# Editing a minibinder against an Asp23/Gls24 family protein

The target is an Asp23/Gls24 family envelope stress response protein from Microbispora.

Target sequence: MSLPAERGTTTISERALTKIVERVVGEEEHVTEPPHVSASLSGMVAAVRCDVTIRYPSPVPRVADEIRERVRRRVRELTGVAVENVDIEVVGLVPEQRSGDERRRRPV

The starting design, a helical minibinder of 73 residues: SYKNFVKLYVRLLASDSEEKRKIGKALLAFNKKLSESDSELKAIEIAEKVVKDKSKYKSVEDMIKKAIELLNQ

This is the structural model for those sequences.
């Protein structure tokens, strides 16, 4: 059980929250480009929207669930802010490259 | 909520780009195979159904609106 909320100027700005969320989402394995994030903050409660680009094929709903869980957990850990809503929209898809660099292979 | 995924699937499957339609079909088949959620499978079926009836709609946006309506039933 944590202590009661602090008084004063310890609140995070929406801009700082946005940068934290950008970093957290960008660390996700399936996310291939920096996301576009917008946040709405009121007190210690936030709503967040992330436009993400992911590699395909991917388990899209599962990836989005993992991103939401990571955002909620990491933001609370780092800032104390409760993110009530995380809206994940996939706005781009980048093909997965599985075979590596073909130029390095030698014919037998 | 699967609203954003239904939007993604419909946009890809109904795209004027053959490349995007192929991506959409591959992505949808991949996720259908891996899904353990009845709600996710419903979202996929709705996207397929609406796109199958593409000629009934004025735009992809109208298709998305219909798909979201069906998802909420």
């Amino acid at each position: 059980m944590s202590l009661p909320a602090e008084r004063g100027t310890t609140t995070i700005s929406e801009r700082a929250l946005t940068k934290i969320v950008e970093r957290v989402v960008g660390e996700e394995e399936h996310v291939t480009e920096p996301p576009h994030v917008s946040a709405s903050l009121s007190g210690m409660v936030a709503a967040v929207r992330c436009d993400v680009t992911i590699r395909y094929p991917s388990p899209v709903p599962r990836v989005a669930d993992e991103i939401r869980e990571r955002v909620r957990r990491r933001v609370r850990e780092l800032t104390g802010v409760a993110v009530e809503n995380v809206d994940i929209e996939v706005v781009g898809l980048v093909p997965e490259q599985r075979s590596g660099d073909e130029r390095r292979r030698r014919p037998v | 909520s699967y609203k954003n995924f239904v939007k993604l699937y419909v946009r890809l499957l109904a795209s004027d780009s053959e490349e995007k339609r192929k991506i959409g079909k591959a992505l949808l088949a991949f996720n259908k195979k891996l899904s353990e959620s009845d709600s996710e499978l419903k979202a996929i079926e709705i996207a397929e159904k609406v796109v199958k009836d593409k000629s009934k709609y004025k735009s992809v946006e109208d298709m998305i609106k219909k798909a979201i309506e069906l998802l909420n039933q």

The site on the target has two main parts. One runs from Tyr56 through a loop (Pro57, Ser58, Pro59) into a helix bearing Val60, Pro61, Arg62 and Ala64. The other is a strand where acidic Asp87 and Glu89 alternate with hydrophobic Ile88 and Val90.

All structures and outcomes here are computed predictions, with no lab measurement behind them. Every edit is made to the binder, and each step starts from the best design so far.

## Step 1: Positions 4, 30 and 40

Methionine goes in place of Asn4, valine in place of Phe30 and tryptophan in place of Glu40, one edit per helix. Asn4 hydrogen-bonds to the target's Asp87 and Ile88 backbone, Phe30 covers its loop, and Glu40 rests on its Pro61.

Owing to these edits, the predicted complex weakens sharply. No reliable binding arrangement emerges, so the contacts cannot show which edit is responsible.

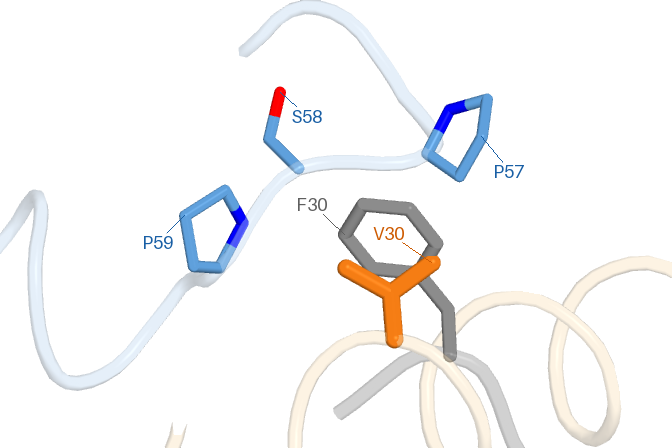
Valine (orange) in place of the binder's Phe30 (gray), beside target Pro57, Ser58 and Pro59 (blue). Each close-up shows one of several predicted models, with close polar atoms joined by dashes; the text goes by what most predictions agree on, which may be fewer bonds.

## Step 2: Positions 23 and 26

The second helix takes lysine in place of Ile23, which lies against target Tyr56, and glycine in place of Ala26, which has no lasting contact.

With this pair, the prediction is that the binder may well bind far more avidly, and both edits are kept. Lys23 touches target Tyr56 and Leu93, hydrogen-bonding through its own backbone to the first and to the backbone of the second. Gly26 only grazes Tyr56. A long side chain with a polar tip plausibly suits this spot, though glycine may also help by making room.

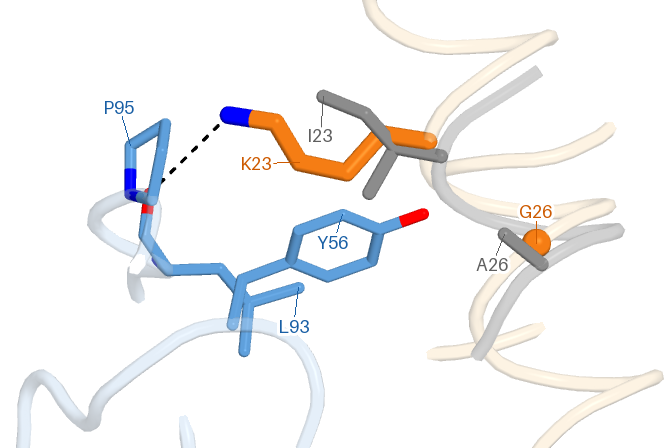
Lysine in place of Ile23 and glycine in place of Ala26, with target Tyr56, Leu93 and Pro95.

## Step 3: Positions 11 and 23

Asparagine goes in place of Arg11, a first-helix residue salt-bridged to target Glu89, and valine in place of Lys23, the partner of target Tyr56 and Leu93.

Should these edits be made, recognition of the target is expected to deteriorate greatly. Asn11 makes no regular contact, and Val23 keeps its neighbors but loses the hydrogen bonds. Either loss of polar pairing could be to blame.

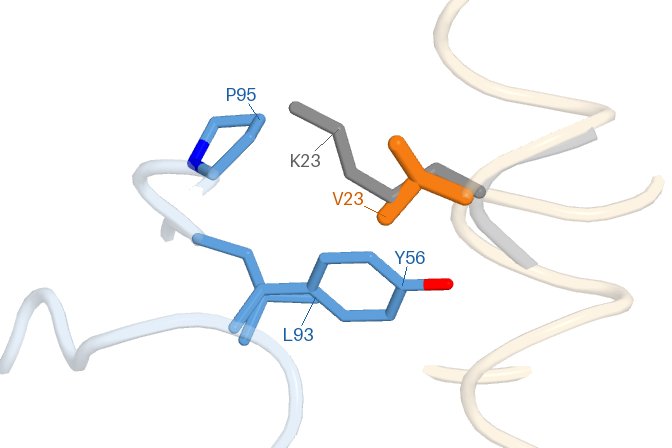
Valine in place of Lys23, with target Tyr56, Leu93 and Pro95.

## Step 4: Positions 11 and 34

This step puts leucine in place of Arg11, which pairs with target Glu89, and tryptophan in place of Leu34, which brushes target Pro59 and Arg62 from the end of the second helix.

With these in place, the modelled binder appears to fall far short of the best design so far. Its position on the target is uncertain. The bulky tryptophan may crowd the site, and leucine cannot form a salt bridge.

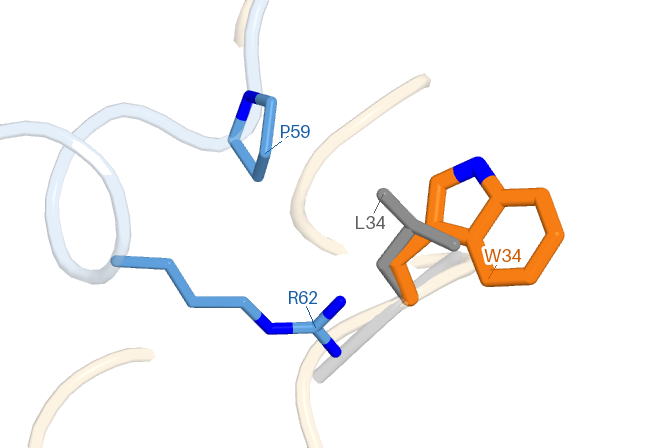
Tryptophan in place of Leu34, overlaid on the earlier pose beside target Pro59 and Arg62.

## Step 5: Positions 30 and 35

Tyrosine goes in place of Phe30, which covers the target's Pro57, Ser58 and Pro59, and alanine in place of Ser35, a binder loop residue without a regular partner.

Owing to these edits, the computed complex strengthens, and both carry forward. Tyr30 covers the same residues and Ala35 stays off the target, but the binder's neighboring Glu36 gains a salt bridge to target Arg62. That bridge may explain the gain, although neither edit can be credited alone.

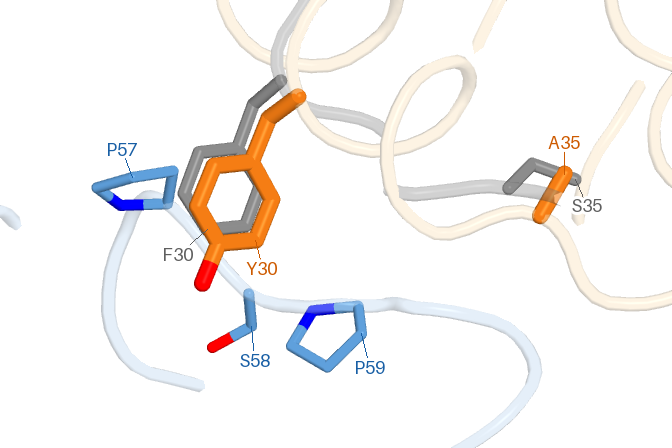
Tyrosine in place of Phe30 and alanine in place of Ser35, with target Pro57, Ser58 and Pro59.

## Step 6: Positions 30 and 31

Next come isoleucine in place of Tyr30, which lies on the target's loop, and serine in place of Asn31, which hydrogen-bonds to the backbone of target Ser58 and Val60.

With both edits, the binder is predicted to bind far less avidly. It has no dependable placement. Isoleucine lacks a flat ring to lay against prolines, and serine may be too short to reach both backbone partners.

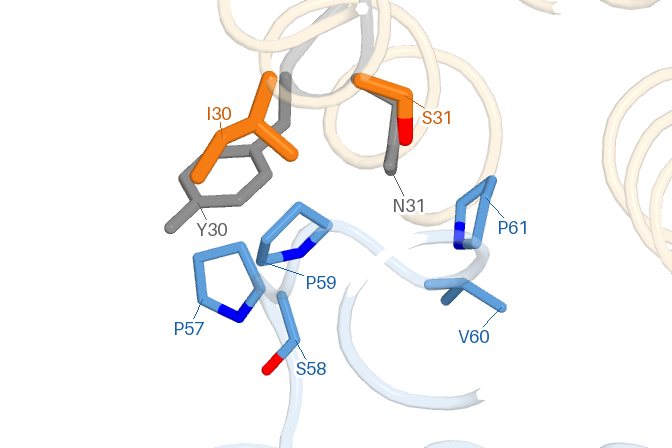
Isoleucine in place of Tyr30 and serine in place of Asn31, with target Pro57 through Pro61.

## Step 7: Positions 7 and 36

Isoleucine goes in place of Lys7 in the first helix, and leucine in place of Glu36. The old residues form salt bridges with target Glu89 and Arg62, respectively.

Should both be made, predicted recognition deteriorates markedly. Neither new residue keeps hold of the target, probably because a hydrocarbon side chain offers little to a charged partner.

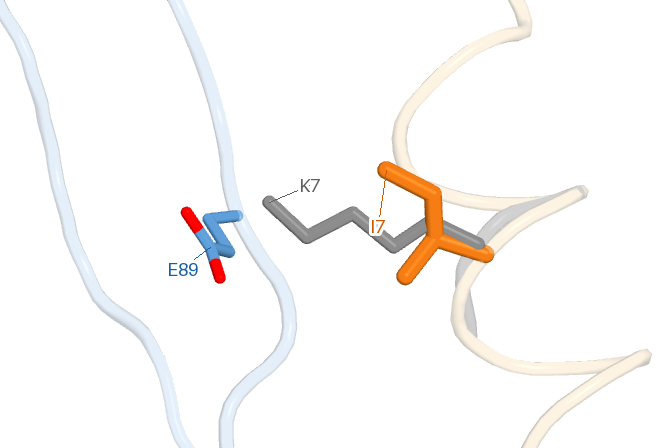
Isoleucine in place of Lys7, with target Glu89.

## Step 8: Positions 27 and 40

The edits are threonine in place of Leu27, which sits against target Tyr56 and Val60 from the second helix, and valine in place of Glu40, which touches target Pro61.

With these in place, the binder is expected to underperform the best design so far by a wide margin. Val40 still touches Pro61, but Thr27 trades Val60 for target Leu93, and contacts elsewhere with target Arg106 and Val108 vanish. Leucine's reach may be what is missing.

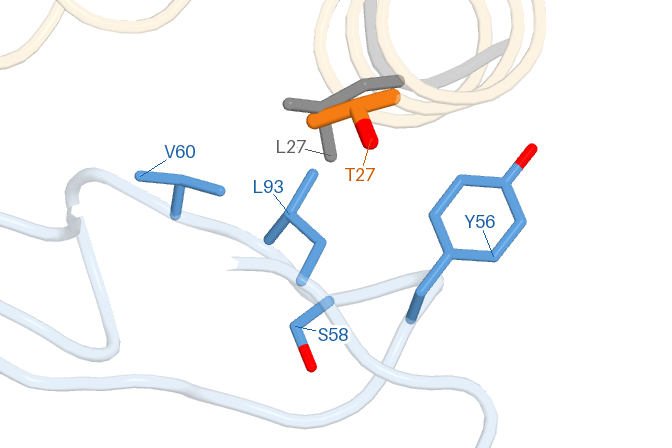
Threonine in place of Leu27, with target Tyr56, Val60 and Leu93.

## Step 9: Positions 11, 27 and 31

Valine goes in place of Arg11, alanine in place of Leu27 and aspartate in place of Asn31. Arg11 currently has no stable contact, Leu27 meets target Tyr56 and Val60, and Asn31 bonds to the target's backbone.

Owing to this trio, the modelled complex weakens severely, leaving no trustworthy geometry. Alanine probably leaves a gap, and aspartate lacks the amide that lets asparagine donate a hydrogen bond.

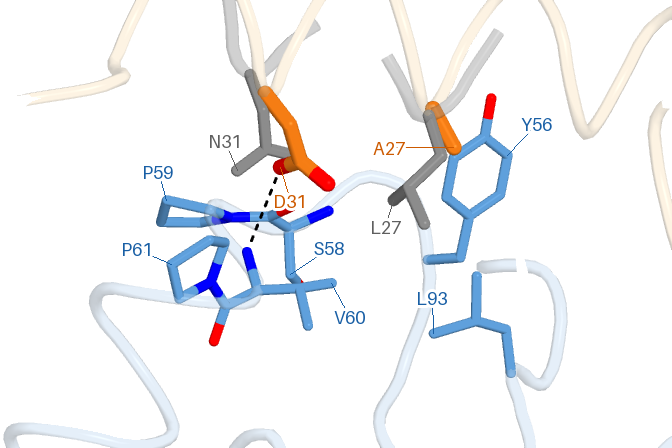
Aspartate in place of Asn31 and alanine in place of Leu27, with target Tyr56, Ser58 and Val60.

## Step 10: Positions 5 and 8

The first helix takes tyrosine in place of Phe5, which nestles against target Val60, Pro61 and Ala64, and isoleucine in place of Leu8, which contacts target Val60, Val90 and Val108.

With these edits, the computed binder may well bind much less avidly. It cannot be placed with confidence. Both changes look conservative, but a snug hydrophobic patch may not tolerate an added hydroxyl or a shifted branch.

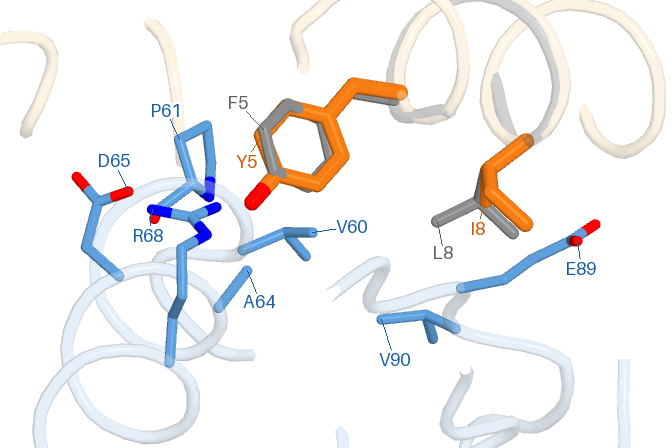
Tyrosine in place of Phe5 and isoleucine in place of Leu8, overlaid on the earlier pose near target Val60, Pro61, Ala64 and Val90.

## Step 11: Positions 23 and 27

Glutamate goes in place of Lys23, which bonds to target Tyr56 and Leu93, and valine in place of Leu27, which touches target Tyr56 and Val60.

Should these edits be made, recognition is predicted to deteriorate steeply. Glu23 merely skims target Tyr56 and Pro95, while Val27, like threonine earlier, swaps Val60 for Leu93. Other contacts shift too, suggesting that the binder sits differently.

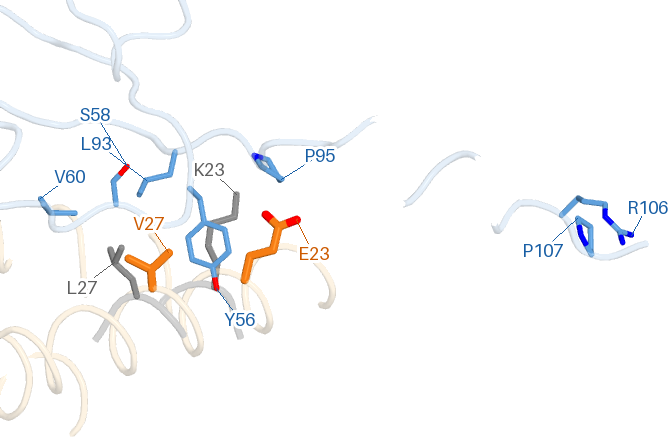
Valine in place of Leu27 and glutamate in place of Lys23, with target Tyr56, Val60, Leu93 and Pro95.

## Step 12: Positions 11 and 34

Here histidine goes in place of Arg11, presently unpaired, and phenylalanine in place of Leu34, whose backbone hydrogen-bonds to target Arg62.

With these in place, the modelled binder appears to trail far behind the best design so far. No clear docking results. As in step 4, a large ring at position 34 is a suspect, but Arg11 changes both times.

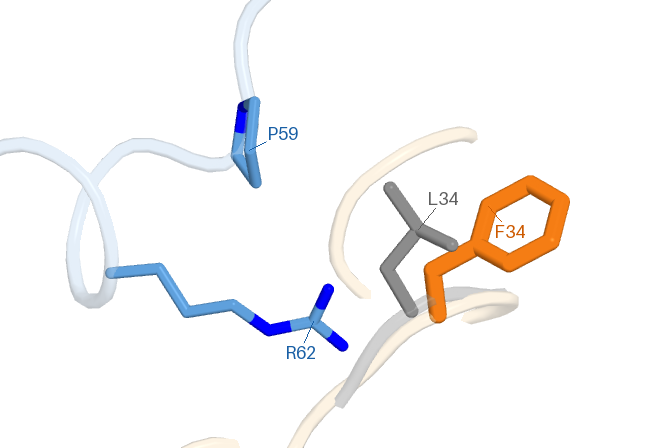
Phenylalanine in place of Leu34, overlaid on the earlier pose beside target Pro59 and Arg62.

## Step 13: Positions 7 and 31

Asparagine goes in place of Lys7, the partner of target Glu89, and leucine in place of Asn31, which bonds to the backbone of target Ser58 and Val60.

Owing to these edits, the predicted complex weakens greatly, and its arrangement is unresolved. Lost polar chemistry is the likely cause: position 7 gives up its charge, and leucine, though close to asparagine in size, has no side-chain hydrogen bonds to offer.

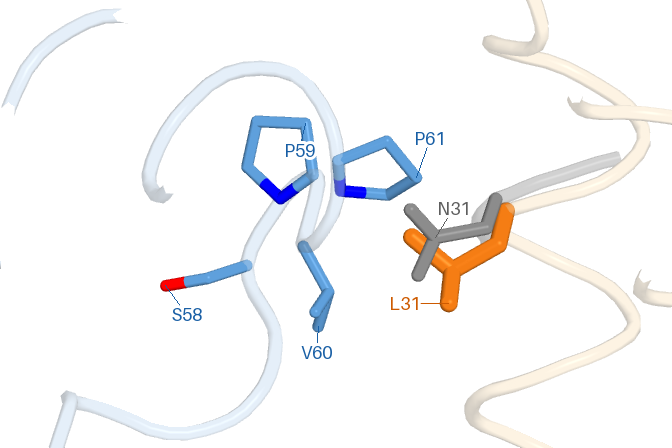
Leucine in place of Asn31, overlaid on the earlier pose beside target Ser58 through Pro61.

## Step 14: Positions 4, 23 and 34

Tyrosine goes in place of Asn4, glutamine in place of Lys23 and alanine in place of Leu34. Asn4 contacts the target's Asp87, Ile88 and Glu89, Lys23 its Tyr56 and Leu93, and the Leu34 backbone its Arg62.

With these edits, the binder is expected to bind more avidly, and all three are kept. Tyr4 lies along the same strand residues and still hydrogen-bonds to Asp87. Gln23 retains lysine's contacts except the hydrogen bond to Leu93, and Ala34 keeps the backbone bond. The ring's broader contact may supply the gain, but it is never tested alone.

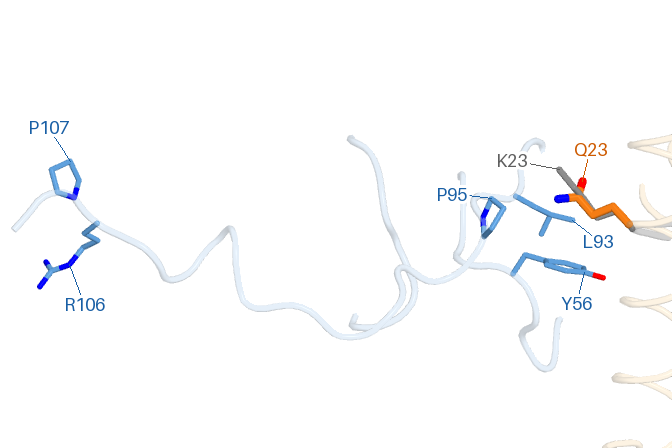
Glutamine in place of Lys23, with target Tyr56, Leu93 and Pro95.

## Step 15: Positions 5, 31 and 34

This step puts tyrosine in place of Phe5, isoleucine in place of Asn31 and aspartate in place of Ala34. The old residues meet the target's helix, its Ser58 and Val60 backbone, and its Arg62, respectively.

Should all three be made, computed recognition deteriorates drastically. There is no credible structure to inspect, but a buried hydroxyl at position 5 and the missing amide at 31 are again plausible causes.

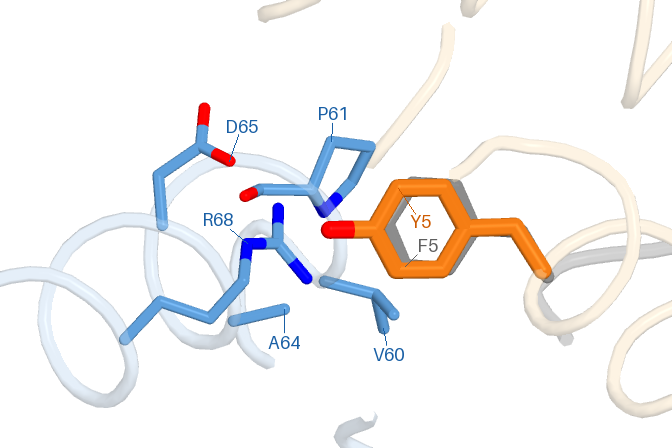
Tyrosine in place of Phe5, overlaid on the earlier pose near target Val60, Pro61 and Ala64.

## Step 16: Positions 7 and 31

Glycine goes in place of Lys7, still paired with target Glu89, and leucine in place of Asn31, still bonded to the target's backbone.

With these in place, the binder is predicted to underperform the best design so far badly. It finds no convincing position. The losses proposed in step 13 probably apply, and glycine may also loosen the first helix.

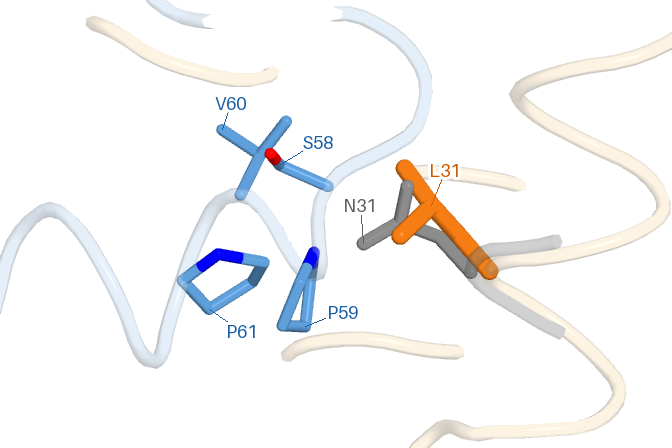
Leucine in place of Asn31, superimposed on the earlier pose with target Ser58 through Pro61.

## Step 17: Positions 26, 27 and 37

The edits are alanine in place of Gly26, valine in place of Leu27 and aspartate in place of Ser37. Gly26 grazes target Tyr56, Leu27 meets target Tyr56 and Val60, and Ser37, in a binder loop, has no lasting contact.

Owing to these edits, the modelled complex weakens substantially. Contacts at positions 26 and 37 are unchanged, but Val27 again exchanges Val60 for target Leu93, and the binder's Gln23 loses its backbone bond to Tyr56. The repetition suggests that a short, branched residue seats this helix poorly.

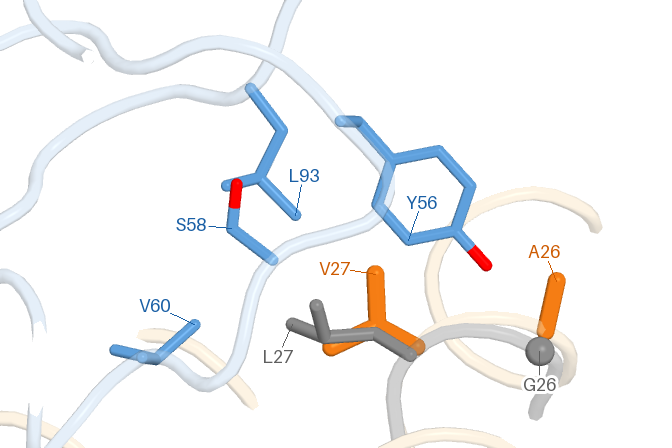
Valine in place of Leu27 and alanine in place of Gly26, with target Tyr56, Val60 and Leu93.

## Step 18: Positions 5 and 30

Isoleucine goes in place of Phe5, which touches target Val60, Pro61 and Ala64, and phenylalanine in place of Tyr30, which covers the target's loop.

With these in place, the binder appears roughly to match the best design so far in predicted binding, and neither edit is kept. Ile5 touches only Pro61, while Phe30 covers the loop as before. This hints that position 5 accepts a smaller hydrophobic residue and that the ring at 30 matters more than its hydroxyl.

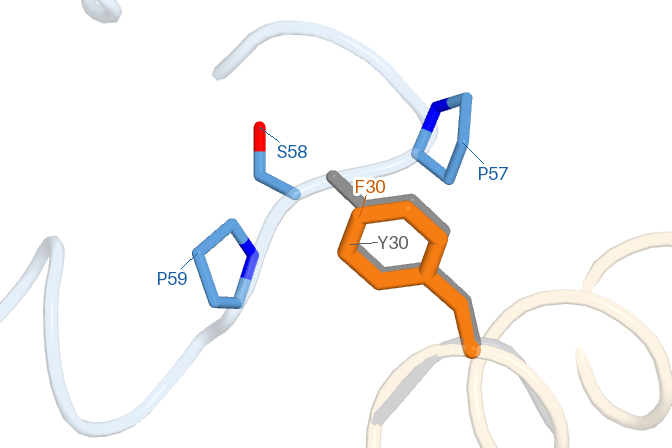
Phenylalanine in place of Tyr30, with target Pro57, Ser58 and Pro59.

## What this target wants from a binder

The best design overall comes from step 14 and is predicted to bind far better than the start, with a confidently modelled interface. It carries Tyr4, Gln23, Gly26, Tyr30, Ala34 and Ala35.

Final sequence: SYKYFVKLYVRLLASDSEEKRKQGKGLLAYNKKAAESDSELKAIEIAEKVVKDKSKYKSVEDMIKKAIELLNQ

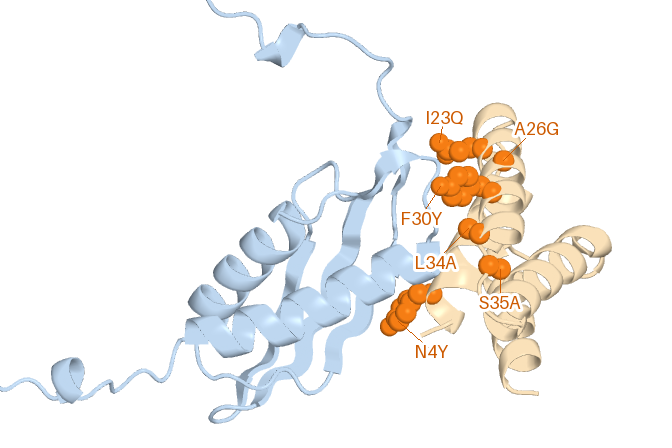
The final complex, with the target pale blue, the binder pale orange and side chains that differ from the start as orange spheres.

Because the edits come in groups, single-position preferences are inferences. At the center, the predictions favor hydrophobic binder residues around target Val60: Phe5, Leu8 and Leu27. Along the target's loop they favor an aromatic ring at binder position 30, with Asn31 hydrogen-bonding to the target's backbone.

Around that center, they favor tyrosine at position 4 along the target's acidic strand, and lysine or glutamine at 23, with glycine at 26, by target Tyr56 and Leu93. Complementary charges complete the interface: the binder's Lys7 and Arg11 face target Glu89, and its Glu36 and Glu40 face target Arg62.

The predictions argue against replacing Asn31, shortening Leu27 or stripping away the salt bridges. They also disfavor variants with tyrosine at 5, valine or glutamate at 23, a branched aliphatic residue at 30, or a bulky ring at 34.